Scientist: The target is a DUF1840 domain-containing protein from Burkholderiales: MLYKFKSKATGDLIMLEPNGRRVLQLIGKSPDPTGIIQPAQMPAAIAALEAAVAQEEAEHKAAEQEAEAKGEKLPPKADTVSLRQRAVPFIDMLRRSEAAGHDVVWGV

The starting binder is an antibody Fv: VH: EVQLVESGGGLVQPGGSLRLSCAASGFIFKFSQIHWVRQAPGKGLEWVASINLIVGSTSYADSVKGRFTISADTSKNTAYLQMNSLRAEDTAVYYCARQFDIYIRYWGQGTLVTVSS VL: DIQMTQSPSSLSASVGDRVTITCRASQSIYDFLAWYQQKPGKAPKLLIYSADKLQSGVPSRFSGSRSGTDFTLTISSLQPEDFATYYCQQADSSPRTFGQGTKVEIK

Structure prediction before any mutation:
Amino acid sequence: MLYKFKSKATGDLIMLEPNGRRVLQLIGKSPDPTGIIQPAQMPAAIAALEAAVAQEEAEHKAAEQEAEAKGEKLPPKADTVSLRQRAVPFIDMLRRSEAAGHDVVWGV
Amino acid sequence: EVQLVESGGGLVQPGGSLRLSCAASGFIFKFSQIHWVRQAPGKGLEWVASINLIVGSTSYADSVKGRFTISADTSKNTAYLQMNSLRAEDTAVYYCARQFDIYIRYWGQGTLVTVSS
Amino acid sequence: DIQMTQSPSSLSASVGDRVTITCRASQSIYDFLAWYQQKPGKAPKLLIYSADKLQSGVPSRFSGSRSGTDFTLTISSLQPEDFATYYCQQADSSPRTFGQGTKVEIK
Repeated sequence: MLYKFKSKATGDLIMLEPNGRRVLQLIGKSPDPTGIIQPAQMPAAIAALEAAVAQEEAEHKAAEQEAEAKGEKLPPKADTVSLRQRAVPFIDMLRRSEAAGHDVVWGV
Repeated sequence: EVQLVESGGGLVQPGGSLRLSCAASGFIFKFSQIHWVRQAPGKGLEWVASINLIVGSTSYADSVKGRFTISADTSKNTAYLQMNSLRAEDTAVYYCARQFDIYIRYWGQGTLVTVSS
Repeated sequence: DIQMTQSPSSLSASVGDRVTITCRASQSIYDFLAWYQQKPGKAPKLLIYSADKLQSGVPSRFSGSRSGTDFTLTISSLQPEDFATYYCQQADSSPRTFGQGTKVEIK
């Protein structure tokens, strides 16, 4: 139901299971119940998350521009939390953990 | 512009080997996830393998485990699929594809592999 | 492995018809589902991601929806260029799995 990410460099980060599964897949980790991200892996993981956020925002802007050109409104997405909102806390955890040389773990 | 160009397909006998290449451009290859997806003639799509270059991990469909190896050379922006112990049922068009977010978004043109006596 | 059961296997419809294609996952995949369009001799093209989000450049007559493990692709007014085969794919778990496809033929 929940992913709880831990690092000695930060407080714990809790995500609902679908959010945790998505961010783990974006950085190339299997969304297993337990796992680890080592400091050497963190620069690439941060870059992957930032690229995914940038692409989602670019796709949203393109959809807005296409709808505006057609005189349409995009439907409101009332229950949608953006990837940026989900990813920024995880990116912060990875940056702090990399700087301090500590692993990020979950399920332990 | 994202581009993926497959090559290396052809006719091969059962038990033979082929190596497919996927030349990539228009994105940061070393932070990417690359998939191979195949389609037998007149049939649907079947996922075959993936490589995550961020952590170096690989994954395979059960139908190809132990026979196929996905790899990459980041200095050449190229992914590979080494196919060994080929069988008639491996006959298909093989697509190289790039994941963005968790979804496969960009596809190459495909390369045909025919395994026949 | 997650089985994706797609229906119908084929259908024929007229230009202007509303077309509905369904895909059922054998277990929860959340909204981690994509729809692809494939025309003869071409690679698949992403239409819908996250179950209901329209890919850039895809006409607005395409839409997706989800109810639990049941997913629907709708073409609100079928056009001649929509003659193609459509596939769903789950993006939740390895191995990635596709539905068997739905061939849409224009009468």

Where does it sit?

Colleague: On a mostly helical surface. The structures and outcomes here are all computed, not measured, and numbering runs sequentially along each chain. VL Y30, F32 and D92 gather around the target's E17, P18 and R21. VH D101 and I102 face its R22 and L26, VH F31 and I54 cover an alanine-rich patch, and VH R105 pairs with its E59.

Scientist: Does VH D101M with VL S56F make this a better binder?

Colleague: No, a far worse one, by prediction. VH D101 forms a salt bridge with target R22 and rests against L26, though it lies near the like-charged E56. VL S56 has no stable contact. Methionine cannot keep that bridge, but the variant has no reliable placement, and I can't separate the two changes.

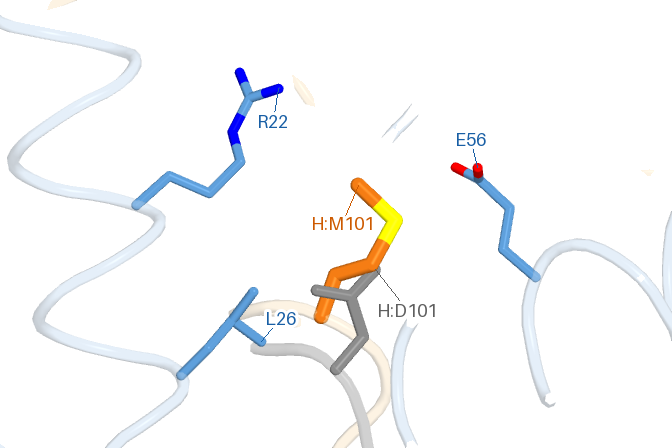
VH D101M beside target R22, L26 and E56, with the old side chain gray, the new one orange and target residues blue. In every panel, a dashed line is a polar contact in that particular model; the text follows the consensus of the predictions, so the two can differ.

Scientist: Should VH V55F/D101Y be considered a downgrade from the running best?

Colleague: Yes, a large predicted downgrade. VH V55 lies against the target's loop at G28, and VH D101 supplies the salt bridge. Either bulky ring might crowd its surroundings, though the complex is too uncertain to show that.

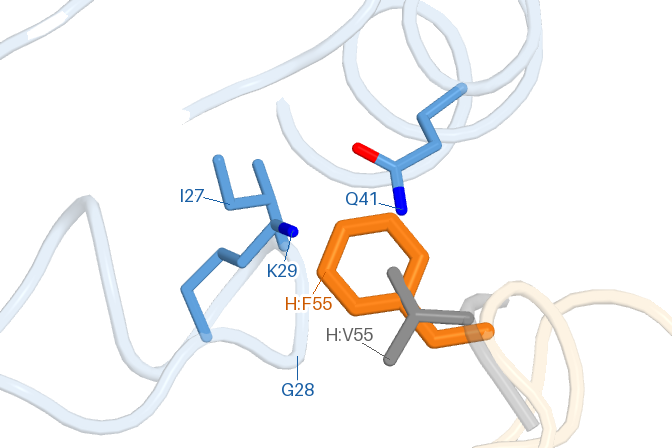
VH V55F, with the variant laid onto the earlier design's pose, near target I27, G28, K29 and Q41.

Scientist: What does VH F31L do to affinity?

Colleague: Nothing meaningful; predicted affinity holds steady. The phenylalanine covers target A44 and A47, while leucine meets A51 instead. These small nonpolar residues seem to accept either hydrophobic partner. We keep the starting design.

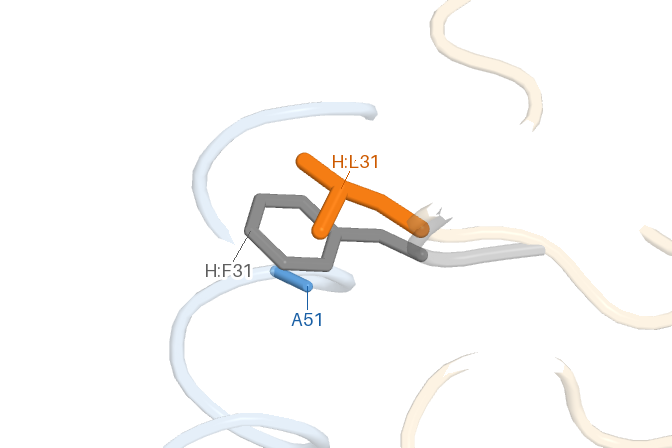
VH F31L near target A51, with the old binder laid onto the new pose.

Scientist: Does VL Y30L cost us anything in binding?

Colleague: Yes, much of the predicted binding is lost. Tyrosine hydrogen-bonds to target E17 and lies across E17, P18 and R21. With leucine, the binder finds no convincing position. A branched side chain probably cannot replace a flat ring over that proline and arginine.

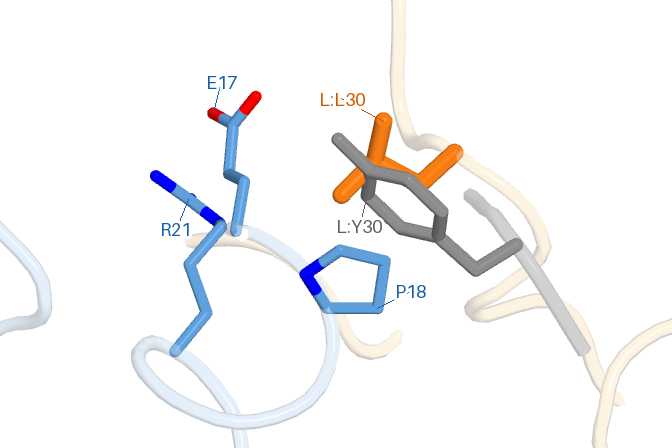
VL Y30L beside target E17, P18 and R21.

Scientist: Does VL F32A disrupt association with the target?

Colleague: Yes, modelled association is disrupted. The ring rests on target P18, and alanine makes no lasting contact. Hydrogen bonds to target R21 from the VL D92 backbone and VL S93 also disappear, suggesting that the ring steadies its neighbors.

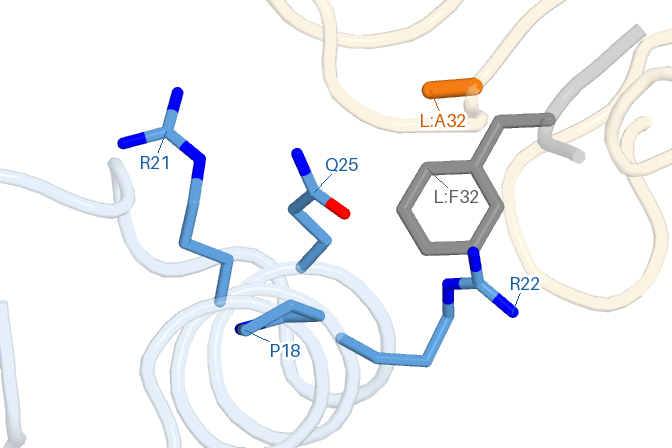
VL F32A near target P18, R21, R22 and Q25.

Scientist: Is the binder better with VH I102L and VL F32T?

Colleague: No, it is predicted to be worse. VH I102 contacts target R22, Q25 and L26, and neither replacement can be placed with confidence. Since removing the VL F32 ring hurts by itself, threonine is a plausible cause, but this pair doesn't isolate it.

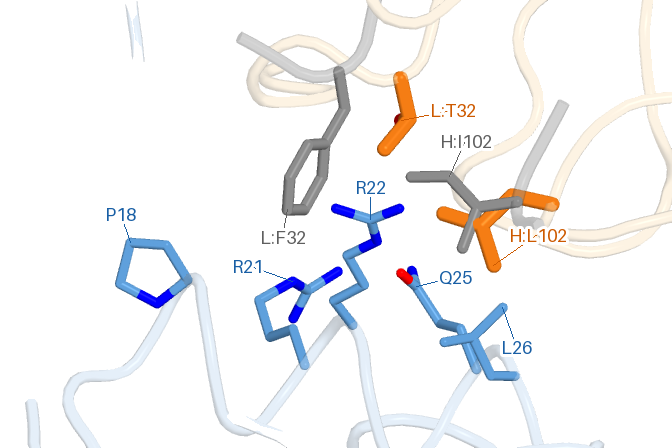
VH I102L and VL F32T with target P18, R21, R22, Q25 and L26.

Scientist: Would you call VL F32W/K53R a downgrade?

Colleague: Yes, a steep one in the predictions. VL K53 has no consistent contact to lose, and tryptophan may be too large for the space VL F32 fills beside target P18. With both changed and the arrangement unresolved, that remains a guess.

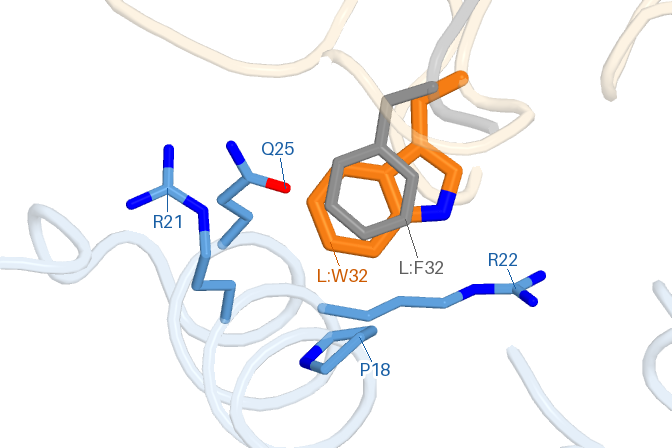
VL F32W near target P18, R21, R22 and Q25.

Scientist: How does VL Y30W affect affinity?

Colleague: Expected affinity stays about level. Tryptophan still covers target E17 and P18, while giving up the hydrogen bond to E17 and the contact with R21. Set beside the leucine result, this suggests the ring matters more than the hydroxyl. The starting design remains the running best.

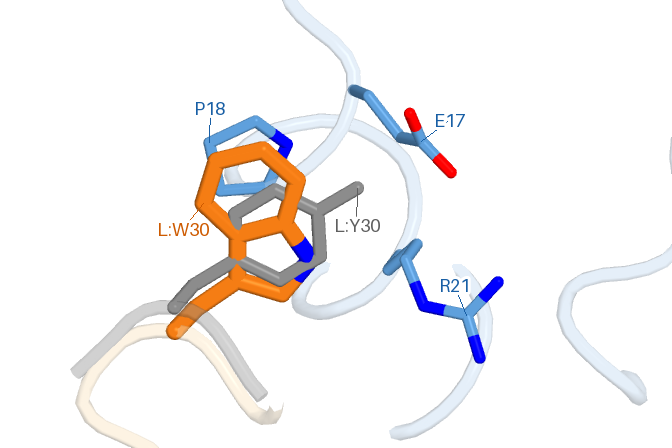
VL Y30W beside target E17, P18 and R21.

Scientist: Is there a cost to VH D101S with VL D92N?

Colleague: Yes, a heavy loss of computed binding. VH D101 pairs with target R22, while VL D92 pairs with R21 and hydrogen-bonds through its backbone to R21 and Q25. Neutral replacements can form neither salt bridge, and no dependable complex emerges. Either change could be responsible.

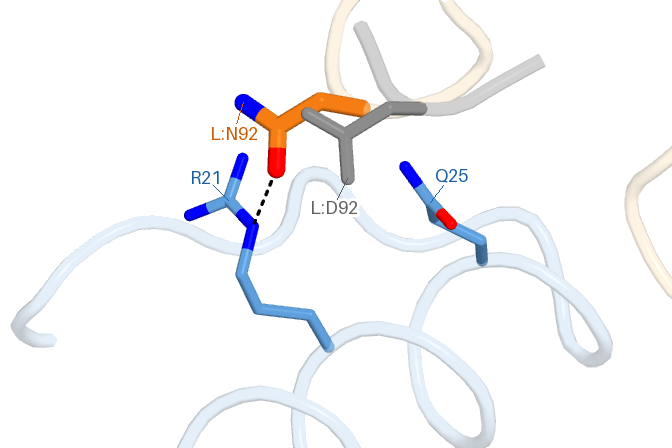
VL D92N near target R21 and Q25.

Scientist: Does VH D101R disrupt association?

Colleague: Yes, severely, according to the prediction. Arginine might in principle pair with target E56, but it also puts a positive charge where aspartate meets target R22. Repulsion or excess length could explain why the binder no longer settles clearly.

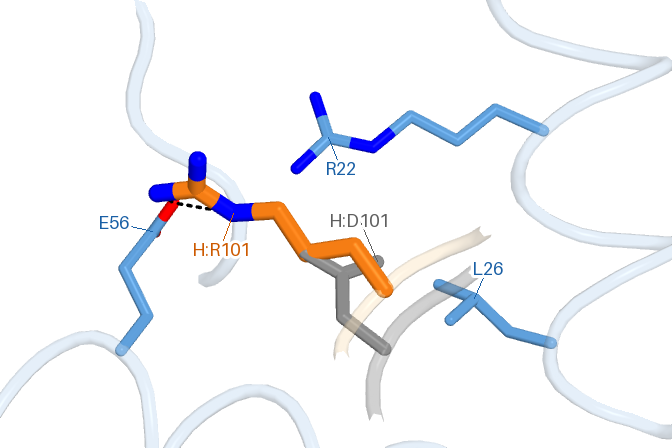
VH D101R near target R22, L26 and E56.

Scientist: Does VH S57I/D101L give us a better binder?

Colleague: Yes, it is predicted to, and it becomes the running best. VH L101 gives up the bridge to target R22, nestles against A52 and E56, and hydrogen-bonds through its backbone to the target's Q55. VH I57 only grazes target G28, as the serine does.

The wider interface shifts too. Target E59 gains contact with VL Y49 and hydrogen bonds from VL Q55 and the VL S56 backbone. Meanwhile VH F31 leaves target A47, VH N52 loosens from G28, and VH Q33 loses its bond to the Q25 backbone. So the salt bridge is dispensable here. Relief of repulsion from target E56 can't be the whole story, since the methionine, tyrosine and serine variants also remove that charge. Leucine's shape may suit the spot, though the credit belongs to the pair.

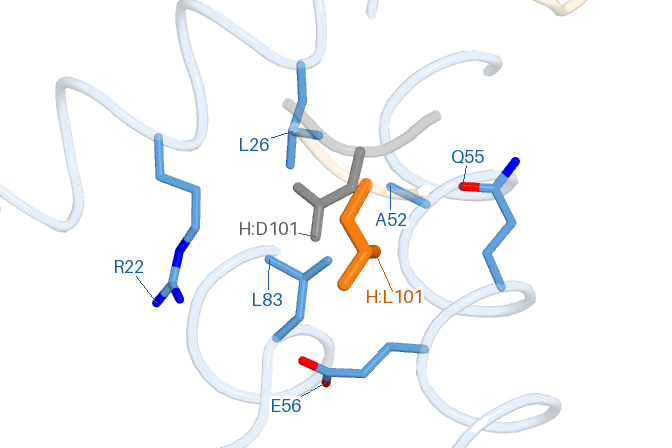
VH D101L among target R22, L26, A52, Q55, E56 and L83.

Scientist: Is VH L101A a downgrade from that running best?

Colleague: Yes, a major predicted downgrade. Alanine has the same backbone available for bonding to target Q55, but little side chain to set against A52 and E56, and the binder's placement becomes doubtful. This isolates the leucine, whose nonpolar bulk appears to anchor the loop.

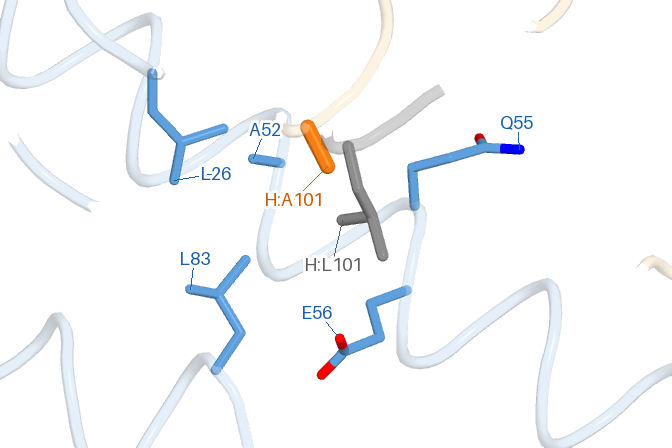
VH L101A among target L26, A52, Q55, E56 and L83.

Scientist: What does VL Y30F/P95S do to affinity?

Colleague: It raises predicted affinity, and both changes carry forward. Phenylalanine keeps the ring against target E17, P18 and R21 without the hydrogen bond to E17. VL S93 also loses its bond to R21, and neither proline nor serine at VL 95 holds a contact. The contacts don't explain the gain.

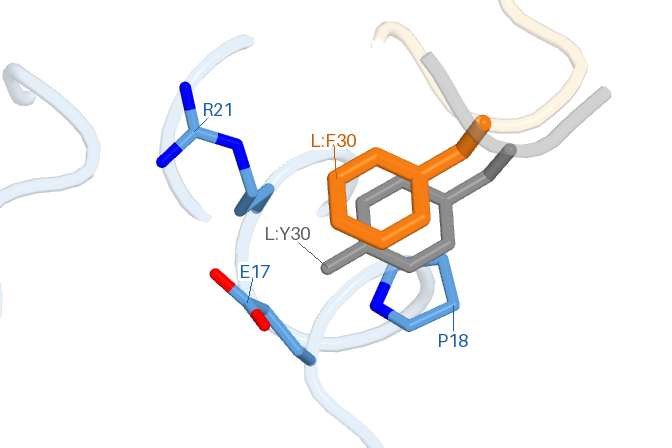
VL Y30F beside target E17, P18 and R21.

Scientist: Do we lose binding with VH I102D and VL K53D?

Colleague: Yes, the predicted loss is large. In the running best, VH I102 touches target L26 and VL K53 touches target K77. Aspartate could suit the nearby positive residues, but charge against L26 may be costly. No trustworthy structure emerges to show which change matters.

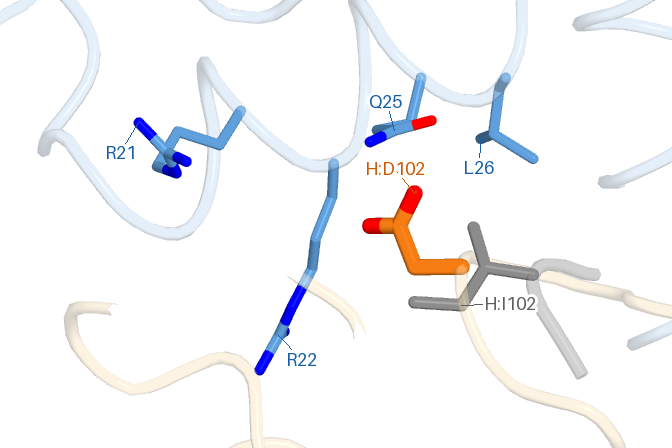
VH I102D near target R21, R22, Q25 and L26.

Scientist: Does VH I102L alone disrupt association?

Colleague: No, modelled association is promoted, making this the running best. Where isoleucine now reaches only target L26, leucine contacts R22, Q25 and L26, and VH Q99 gains a backbone hydrogen bond to target Q55. Branching farther from the backbone seems to fit this surface better. That points toward VL F32T as the trouble in the earlier pairing, although the rest of the binder differs too.

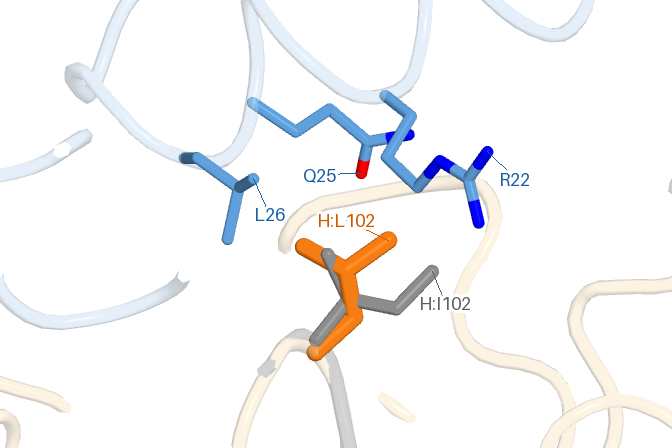
VH I102L against target R22, Q25 and L26.

Scientist: Does VL F30Y/D92E improve the binder?

Colleague: No, the prediction is worse. Tyrosine restores the hydrogen bond to target E17. Glutamate keeps the salt bridge to R21, but bonds to Q25 through its side chain where aspartate uses its backbone. The extra length may fit less comfortably, though these contacts don't clearly account for the decline.

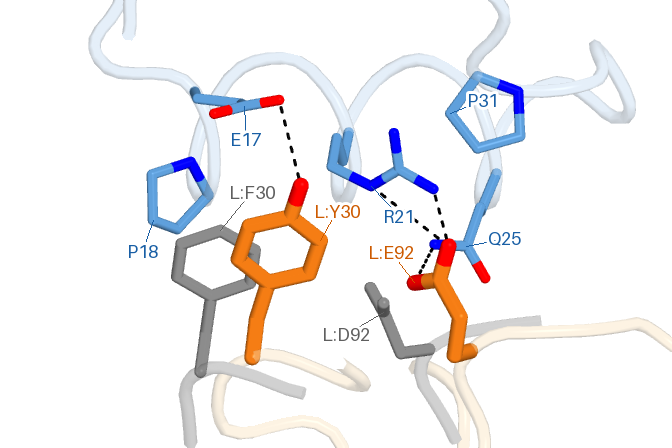
VL F30Y/D92E with target E17, P18, R21, Q25 and P31.

Scientist: Should VH N52H with VL F30Y count as a downgrade?

Colleague: No, it is predicted to be essentially a lateral move, so neither change is kept. VH N52 only brushes target L26 and G28, whereas histidine hydrogen-bonds to the L26 backbone. The tyrosine again bonds to target E17. Added hydrogen bonds need not help, perhaps because they replace bonds to water. This also casts suspicion on VL D92E in the previous variant, unless histidine is offsetting a cost from tyrosine.

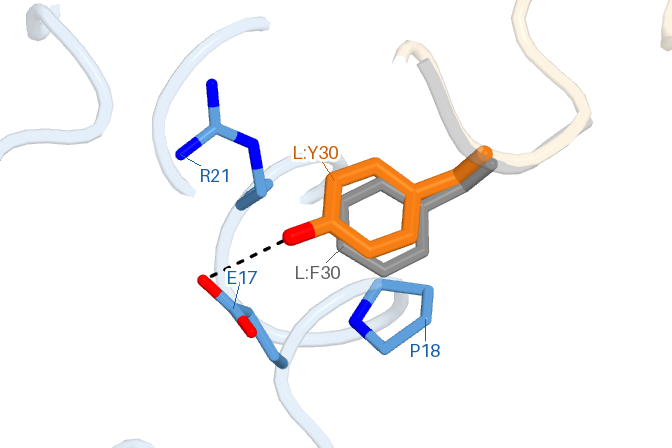
VL F30Y beside target E17, P18 and R21.

Scientist: Which design comes out best overall?

Colleague: The one with VH S57I/D101L/I102L and VL Y30F/P95S. It has a confidently modelled interface and is predicted to bind far better than the start: VH: EVQLVESGGGLVQPGGSLRLSCAASGFIFKFSQIHWVRQAPGKGLEWVASINLIVGITSYADSVKGRFTISADTSKNTAYLQMNSLRAEDTAVYYCARQFLLYIRYWGQGTLVTVSS VL: DIQMTQSPSSLSASVGDRVTITCRASQSIFDFLAWYQQKPGKAPKLLIYSADKLQSGVPSRFSGSRSGTDFTLTISSLQPEDFATYYCQQADSSSRTFGQGTKVEIK

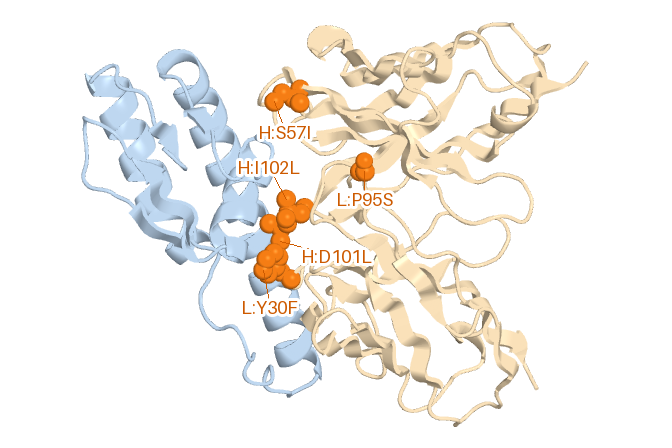
The final complex, with the target pale blue, the binder pale orange and side chains that differ from the start as orange spheres.

Scientist: So what does this target want from a binder?

Colleague: The predictions favor well-fitted nonpolar side chains at the center: leucine at VH 101 against target A52 and E56, and leucine at VH 102 against R22, Q25 and L26. Around target P18, they favor an aromatic ring at VL 30 and phenylalanine at VL 32. The best design also keeps VL D92 paired with target R21, surrounds target E59 with VH R105 and VL Y49, Q55 and S56, and covers the target's alanine patch with VH I54 and V55.

They argue against alanine or arginine at VH 101, leucine at VL 30, and shrinking VL 32. Aspartate at VH 102, tryptophan at VL 32 and replacing VL D92 also look unfavorable, though that evidence comes only from paired changes. Here, side-chain shape seems a better guide than an extra hydrogen bond.